The surface to be covered here is awkward because it mixes two kinds of chemistry. Small greasy patches of leucine and alanine sit among several glutamates, with an arginine at one edge. A binder has to bury nonpolar surface while giving the acids something positive or polar to meet. The target is a DNA-binding helix-turn-helix protein from Eubacteriales, and the sequence shown may be only one of its domains.

Target sequence: MTPKTFGKQLLEIRTTLGLSQTEVAEAAEVSQSYVCQLEQDKFVPSITVVLRLAKALRVPVERLLPTEPELKKRRCAS

The binder is a nanobody, a single antibody domain that usually reaches its target through three loops, CDR1, CDR2 and CDR3.

Starting nanobody: QVQLVESGGGLVQAEGSLRLSCLVSGDLDDYVFIGWYRQAPGKQREFVARIAANGRISYADSVRGRFTISKDNSKKTLYLQMGSLQPEDTAVYYCRLVLDESYWGQGTQVTVSS

Predicted complex (target, then binder):
């Protein structure tokens, strides 16, 4: 399997659901520019934001988690 | 496959009211969004109103205060109560359900004469 970042996972889910970035933003109560930046991998979202997105998009949180390298980096970067 | 059937459109004079209905086939218990969109002649389809799964309601600024979205789960029906209608509200109105993908109805024409 090819590793995927959080932004690529979010883009894939959004595209599958047929949602615009604005619609994802409204569902998750964030700004459209924030969704755009997440999909571009501009920064790593907090676990709170990840959980909110998963709930809002009605997908298991695992669908939004990056592959092992990025997730491990986030855990170790503290 | 989910299907959506809109009804309630028609011709109305400015300042009038209409109520649109959207009957959803299958269960209406789980979704990301359900809502209304519209497309005026020569324009792109635009958001009007939607209900998120947690019950949060959102409106486009152009319709806030004039339109009310609601649903009745027992009748599997989504509603749009449109008041204070203006000629600018003339459009084909579409019902949309977002579940595993987006599902759209066929649209119902609303025409507001001056």
């Amino acid at each position: 399997m090819t590793p995927k970042t959080f932004g690529k996972q979010l883009l894939e889910i959004r595209t599958t659901l047929g949602l615009s970035q604005t619609e994802v933003a409204e569902a998750a109560e964030v700004s459209q520019s924030y969704v755009c930046q997440l999909e571009q991998d501009k920064f790593v979202p907090s676990i709170t934001v990840v959980l909110r997105l998963a709930k809002a998009l009605r997908v298991p949180v695992e669908r939004l988690l990056p592959t092992e390298p990025e997730l491990k980096k986030r855990r170790c970067a503290s | 496959q989910v299907q959506l059937v809109e009804s309630g459109g028609g011709l109305v004079q400015a300042e009038g009211s209409l109520r649109l209905s959207c009957l959803v086939s299958g269960d209406l218990d789980d979704y990301v969004f359900i809502g209304w969109y519209r497309q005026a002649p020569g324009k792109q389809r635009e958001f009007v109103a939607r209900i998120a799964a947690n019950g949060r309601i959102s409106y486009a600024d152009s319709v806030r205060g004039r339109f009310t979205i609601s649903k009745d789960n027992s009748k599997k029906t989504l509603y749009l109560q449109m008041g204070s209608l203006q000629p600018e509200d003339t459009a084909v109105y579409y019902c949309r359900l977002v579940l595993d993908e987006s599902y759209w109805g066929q649209g119902t024409q609303v025409t507001v004469s001056s």

Residues are numbered sequentially along each chain. On the target, L17, L19, A27, A56 and L57 supply nonpolar surface, E23, E26 and E29 supply negative charge, and R58 supplies positive charge. Every structure and every verdict below comes from computation; nothing has been tested at the bench. The template is the best design so far, and each step is judged against it. At the outset, modelling finds no dependable placement for the template on the target.

## Step 1: Y31->R/S102->A

True or false: the Y31->R/S102->A variant, changed in CDR1 and CDR3, would outperform the template in binding the target.

Result: False; it is predicted to underperform, and the template stays as it is. Neither design has a dependable modelled placement, so no contact explains the drop. The two substitutions arrive together, so neither can be blamed alone.

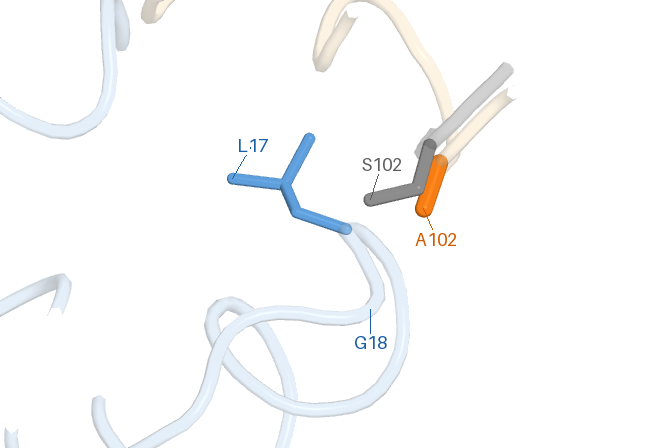
Close-up of S102->A in the binder, old side chain gray and new one orange, with target residues L17 and G18 in blue. Dashes in these pictures mark polar contacts in a single prediction; some don't hold up in repeat predictions, and the text doesn't count them.

## Step 2: D30->F/R50->K/L99->Y

Should I prioritize D30->F/R50->K/L99->Y, one substitution in each CDR, when choosing which binders to make?

Result: No, deprioritize it; binding is predicted to fall, and the template is kept. Again there is no reliable pose before or after. With three substitutions at once, the result says only that the set is unfavorable, not which member does the harm.

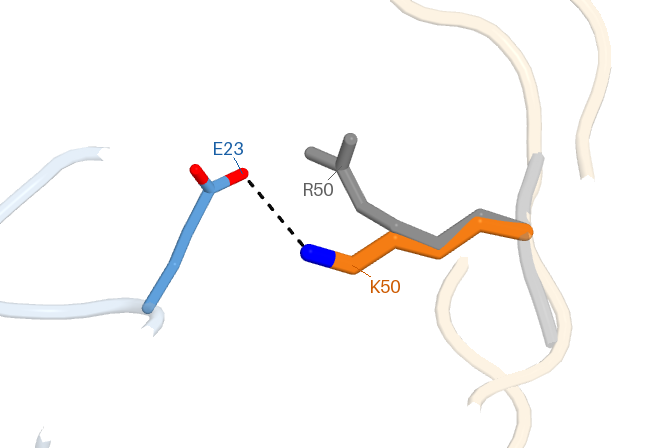
Close-up of R50->K, with the old binder laid onto the new pose and target residue E23 drawn.

## Step 3: D30->N

Is D30->N, a CDR1 substitution that removes a negative charge but keeps a polar side chain, something I'd regret ordering, binding-wise?

Result: No, it is predicted to improve binding, and N30 joins the template. In the new model, the binder's N30 lies at the edge of the target's R58, touching it only lightly. The old design has no trusted pose to compare, so the contacts leave the gain largely unexplained.

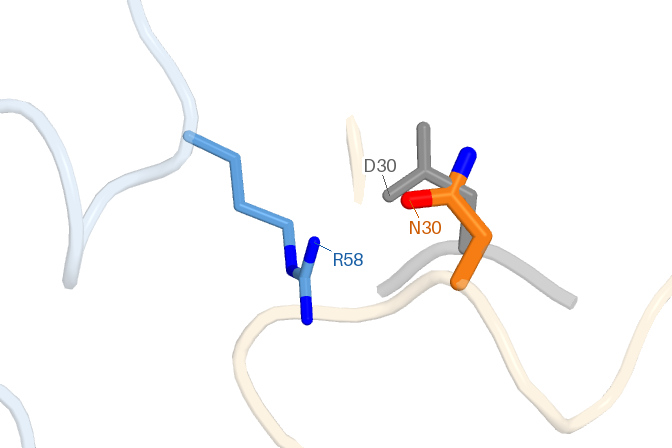
Close-up of D30->N in the binder, with target residue R58 drawn.

## Step 4: V98->A

True or false: the V98->A variant, trimmed to a smaller nonpolar side chain in CDR3, would outperform the template in binding the target.

Result: False; it is predicted to underperform by a wide margin, so V98 stays. In the template, V98 rests against the target's L17 and L19. The alanine variant has no dependable placement. A likely reason is that alanine is too small to cover the two leucines as well.

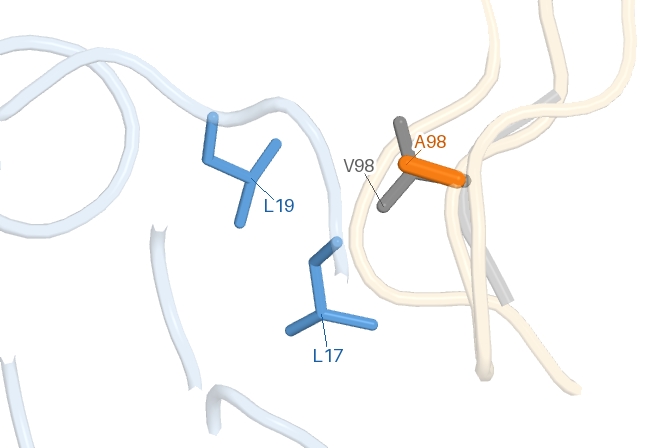
Close-up of V98->A in the binder, with target residues L17 and L19 drawn.

## Step 5: R50->K

Should I prioritize R50->K, which swaps one positive side chain for another in CDR2, when choosing which binders to make?

Result: No, deprioritize it; predicted binding falls sharply, and R50 remains. The template's arginine forms salt bridges with the target's E23 and E26 and lies against E23. With lysine, the model finds no convincing pose. Positive charge alone seems insufficient here; arginine's larger charged group probably suits a pair of glutamates better.

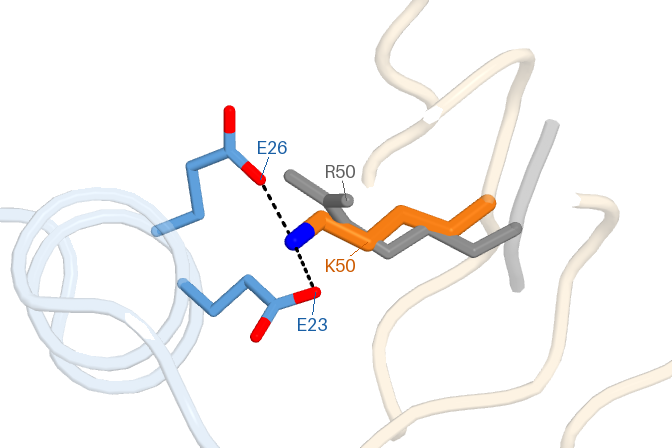
Close-up of R50->K in the binder, with target residues E23 and E26 drawn.

## Step 6: S102->G

Is S102->G, which removes a small polar side chain from CDR3, something I'd regret ordering, binding-wise?

Result: Probably; binding is predicted to get much worse, and the template keeps S102. That serine meets the target's L17 twice: its backbone bonds to the L17 backbone, and its side chain also hydrogen-bonds to that backbone. Glycine has no side chain to make the second bond, which plausibly contributes to the loss of a dependable pose.

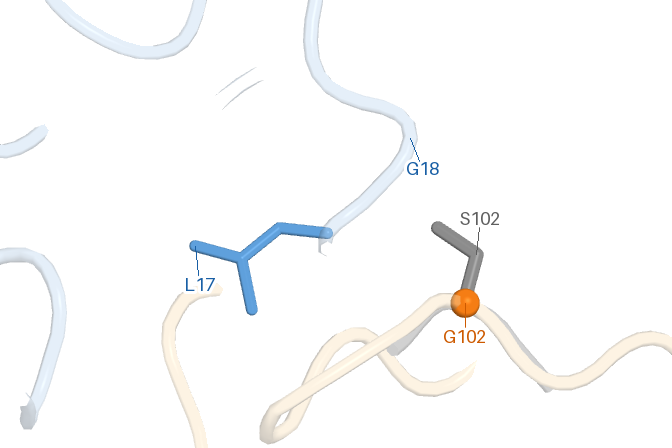
Close-up of S102->G, with the variant laid onto the earlier design's pose and target residues L17 and G18 drawn.

## Step 7: D29->L

True or false: the D29->L variant, which trades a charged CDR1 side chain for a nonpolar one, would outperform the template in binding the target.

Result: False; it is predicted to underperform badly, and D29 is retained. In the template, D29 only grazes the target's R58, while the variant has no reliable placement. So slight a contact does not account for so large a drop, and the cause stays open.

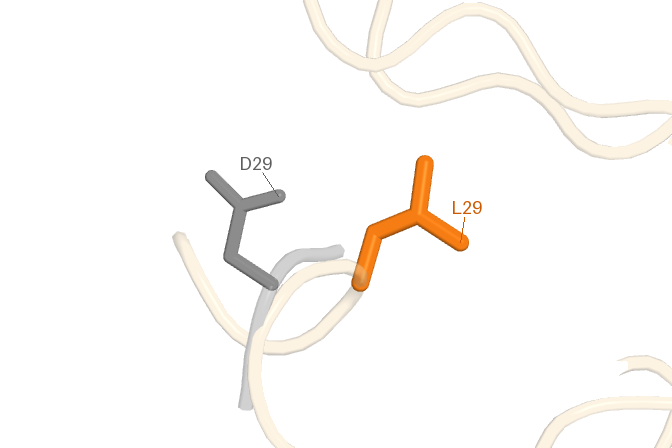
Close-up of D29->L, with the variant laid onto the earlier design's pose and no target residue close enough to be drawn.

## Step 8: N30->F/F33->L

Should I prioritize N30->F/F33->L, a pair of CDR1 substitutions, when choosing which binders to make?

Result: No, deprioritize it; binding is predicted to fall, and the template is unchanged. Its N30 has a faint contact with the target's R58, while F33 covers L19, E23, E26 and A27. The variant yields no trustworthy pose. The pair may disturb the broad F33 contact, but this step cannot separate the two substitutions.

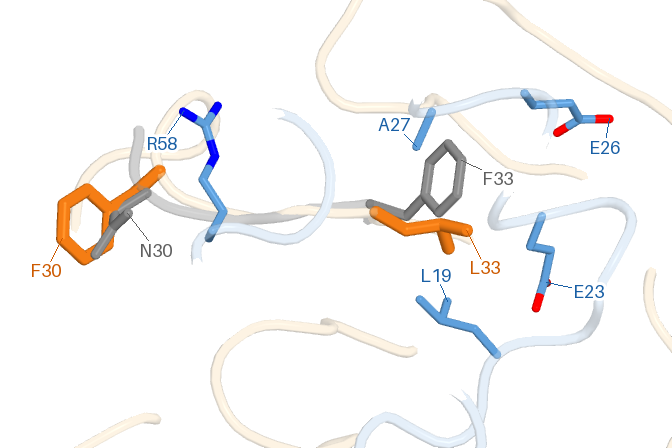
Close-up of N30->F and F33->L in the binder, with target residues L19, E23, E26, A27 and R58 drawn.

## Step 9: V98->T

Is V98->T, which keeps a similar size in CDR3 but adds polarity, something I'd regret ordering, binding-wise?

Result: Probably; binding is predicted to get worse, so V98 stays in the template. Threonine still sits against the target's L17 and L19, just as valine does. The list of contacts is therefore the same, and the likely difference is in their quality: a more polar side chain is a poorer partner for two leucines.

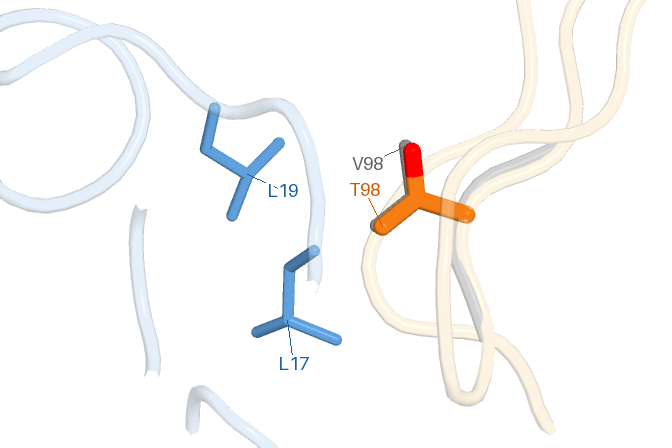
Close-up of V98->T in the binder, with target residues L17 and L19 drawn.

## Step 10: F33->A

True or false: the F33->A variant, which replaces a large CDR1 ring with a small side chain, would outperform the template in binding the target.

Result: False; it is predicted to fall far short, and F33 is kept. The phenylalanine covers the target's L19, E23, E26 and A27, whereas the alanine variant has no dependable pose. Losing that much nonpolar bulk is a reasonable explanation.

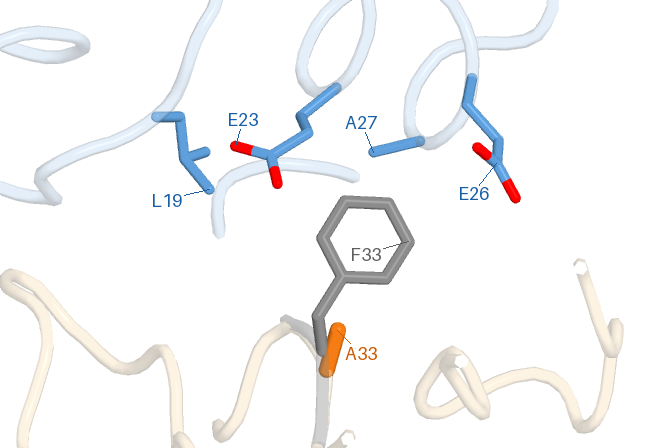
Close-up of F33->A, with the variant laid onto the earlier design's pose and target residues L19, E23, E26 and A27 drawn.

## Step 11: E101->Q

Should I prioritize E101->Q, which neutralizes an acidic CDR3 side chain at nearly the same size, when choosing which binders to make?

Result: Yes, prioritize it; binding is predicted to rise, and Q101 enters the template. Both side chains make only marginal contact with the target's T16 and L17, so the contacts do not show why. One possible reason is that removing a negative charge eases repulsion from this glutamate-rich surface.

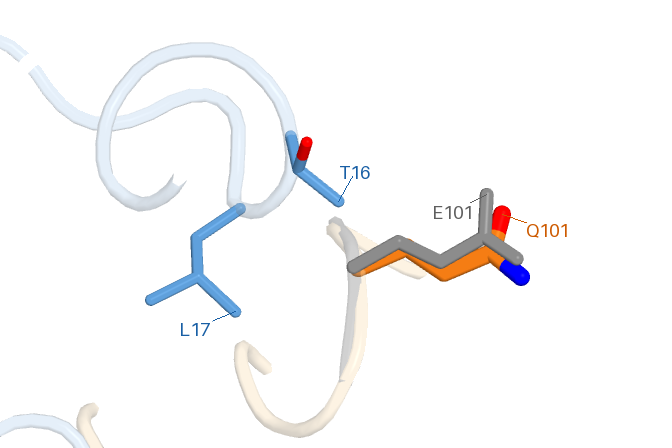
Close-up of E101->Q in the binder, with target residues T16 and L17 drawn.

## Step 12: A52->Y

Is A52->Y, which puts a large aromatic side chain with a hydroxyl into CDR2, something I'd regret ordering, binding-wise?

Result: No, it is predicted to improve binding, and Y52 becomes part of the template. A52 has no lasting contact with the target. Y52 hydrogen-bonds to E26 and lies against E26 and A27, and the side chain of R56 gains a hydrogen bond to the A27 backbone. In exchange, F33 loses its contact with A27, and R50 its packing against E23. Tyrosine plausibly helps because it offers both a ring and a polar group.

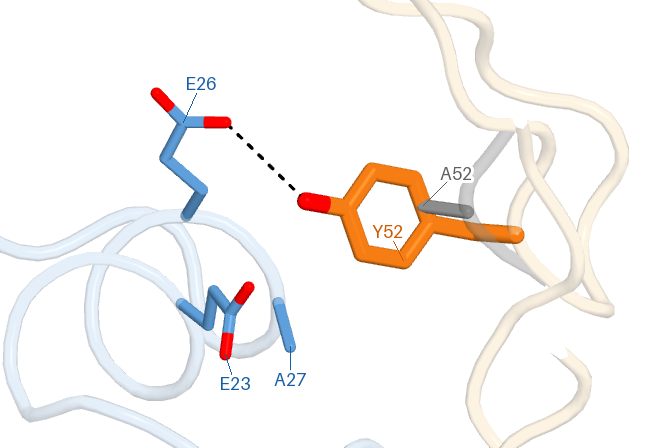
Close-up of A52->Y in the binder, with target residues E23, E26 and A27 drawn.

## Step 13: D100->G

True or false: the D100->G variant, which strips a charged side chain from CDR3, would outperform the template in binding the target.

Result: False; it is predicted to underperform by a large margin, so D100 stays. Position 100 skims the target's T16 and L17 either way. Elsewhere, N30 now packs against R58 and the Y31 backbone hydrogen-bonds to it, while R56 loses its bond to the A27 backbone and its packing on E29. These mixed changes do not settle the cause.

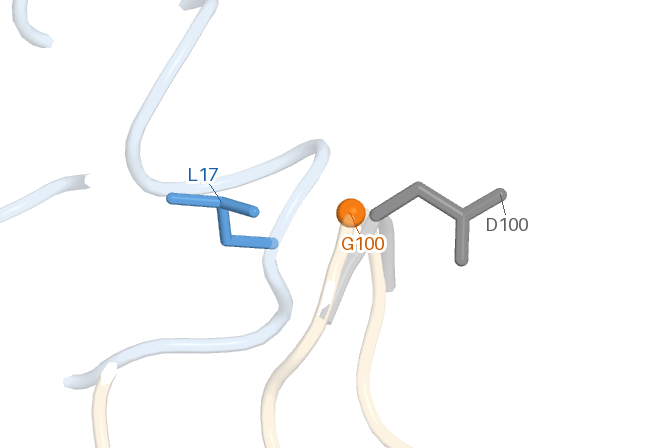
Close-up of D100->G in the binder, with target residue L17 drawn.

## Step 14: F33->N/V98->W

Should I prioritize F33->N/V98->W, which makes CDR1 more polar and CDR3 bulkier, when choosing which binders to make?

Result: No, deprioritize it; predicted binding drops steeply, and the template holds. Its F33 covers the target's L19 and E23, and its V98 covers L17 and L19. No reliable pose survives the double substitution. Polar asparagine is a doubtful match for L19, and tryptophan may be too large for valine's place, but their effects cannot be separated.

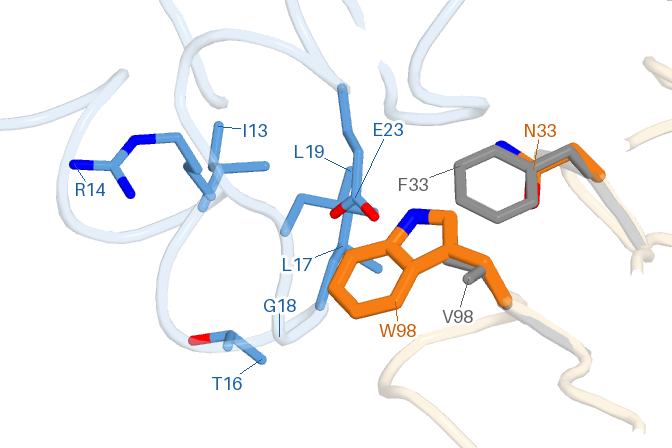
Close-up of F33->N and V98->W, with the variant laid onto the earlier design's pose and target residues including L17, L19 and E23 drawn.

## Step 15: R56->I/S58->Y/R96->F

Is R56->I/S58->Y/R96->F, which removes two positive charges across CDR2 and CDR3, something I'd regret ordering, binding-wise?

Result: Probably; binding is predicted to get much worse, and all three original residues stay. In the template, R56 bonds to the backbone of the target's E26 and A27 and packs on E29. S58 hydrogen-bonds to E26, while R96 bonds to the G18 backbone and forms a salt bridge with E23. The variant has no dependable placement. Losing two positive charges beside glutamates is a likely handicap, though the shares are unknown.

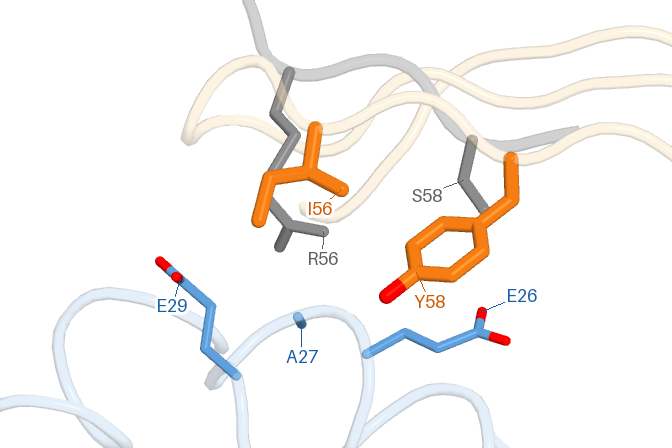
Close-up of R56->I and S58->Y in the binder, with target residues E26, A27 and E29 drawn.

## Step 16: R96->L

True or false: the R96->L variant, which exchanges a positive CDR3 side chain for a nonpolar one, would outperform the template in binding the target.

Result: False; it is predicted to do far worse, and R96 remains. This substitution stands alone, so the drop belongs to position 96. Leucine can make neither the salt bridge to the target's E23 nor the side-chain hydrogen bond to the G18 backbone, which probably explains why no convincing pose remains.

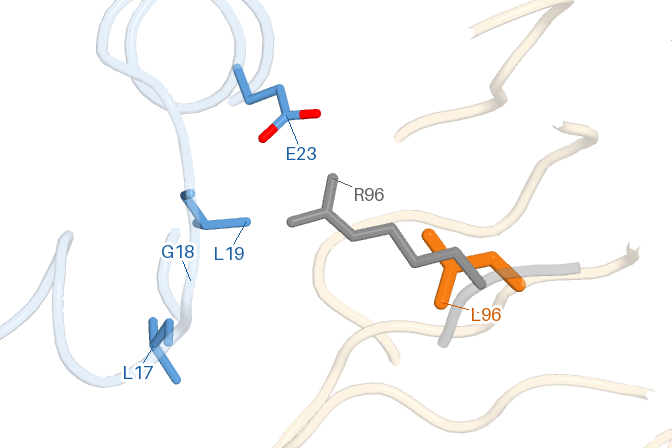
Close-up of R96->L in the binder, with target residues L17, G18, L19 and E23 drawn.

## Step 17: L28->I/F33->L/A53->G

Should I prioritize L28->I/F33->L/A53->G, three modest changes in CDR1 and CDR2, when choosing which binders to make?

Result: Yes, prioritize it; binding is predicted to rise, and all three substitutions join the template. L33 still covers the target's L19 and E23, as F33 does. Position 28 has no steady contact before or after, and position 53 gives up a faint one with R58. Elsewhere, R50 and Y52 pack on E23 and N54 hydrogen-bonds to E29, while R56 loses its bond to the A27 backbone and its packing on E29. The new contacts may outweigh the lost ones, but no single substitution earns the credit.

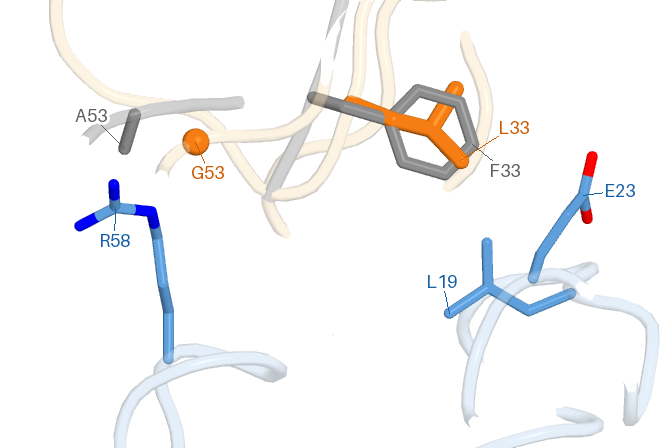
Close-up of F33->L and A53->G in the binder, with target residues L19, E23 and R58 drawn.

## Step 18: S58->K/D100->G

Is S58->K/D100->G, which adds a positive charge in CDR2 and removes a negative one in CDR3, something I'd regret ordering, binding-wise?

Result: No, it is predicted to improve binding, and both substitutions enter the template. K58 packs on the target's E26, replacing the hydrogen bond from S58, and position 100 still only skims T16 and L17. L99 gains packing on R58, while R56 loses its contact with E26. Lysine's charge plausibly suits E26. D100->G fares badly alone in an earlier template, so its part here is uncertain.

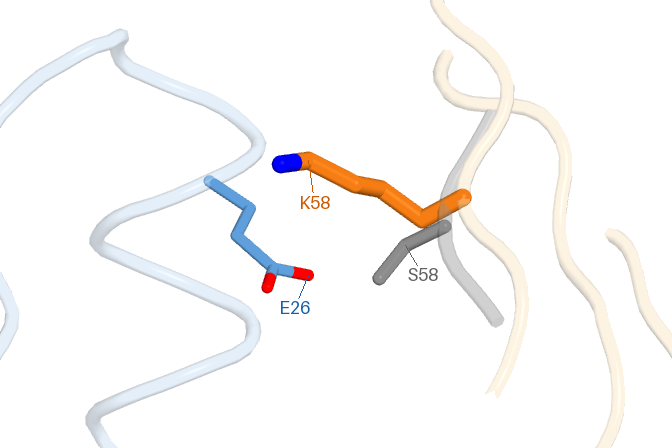
Close-up of S58->K in the binder, with target residue E26 drawn.

## What this target wants from a binder

The template after step 18 is the best design overall, and it is predicted to bind far better than the starting nanobody.

Final nanobody: QVQLVESGGGLVQAEGSLRLSCLVSGDIDNYVLIGWYRQAPGKQREFVARIYGNGRIKYADSVRGRFTISKDNSKKTLYLQMGSLQPEDTAVYYCRLVLGQSYWGQGTQVTVSS

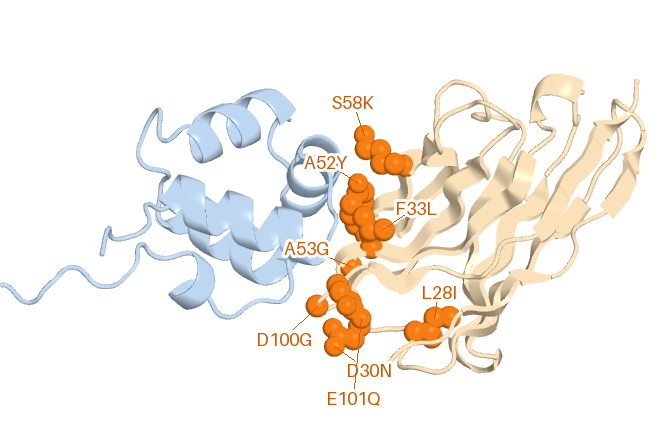
The whole final complex, with the target pale blue, the binder pale orange, and side chains that differ from the start shown as orange spheres.

The predictions favor arginine at positions 50 and 96, facing the target's glutamates. R50 pairs with E23 and E26, and even lysine is a poor substitute. R96 pairs with E23 and also holds the G18 backbone; leucine there costs a great deal. Keep both.

Position 98 favors valine against L17 and L19. Alanine and threonine each fare worse alone, and tryptophan fails in a pair. Position 33 also needs nonpolar bulk to cover L19: alanine is far worse, while leucine appears in one losing pair and one winning trio, so it is acceptable in the right setting rather than proven better than phenylalanine.

Serine at position 102 holds the L17 backbone, and glycine there is strongly disfavored. Tyrosine at position 52 is a clear predicted gain, meeting E26 through both packing and a hydrogen bond. Lysine at position 58 looks suitable beside E26, but its evidence comes from a pair.

Around the rim, asparagine at 30 and glutamine at 101 are each favored over the acids they replace. That is no rule against every acid, because D29->L is heavily penalized for reasons the contacts do not reveal. Glycine at 100 loses alone and wins beside K58 in a later template, so it should be judged in context.

In short, the predictions favor arginines for the glutamates, fitted nonpolar side chains for the leucines, and a serine for the L17 backbone. They warn against trimming those side chains or swapping their character.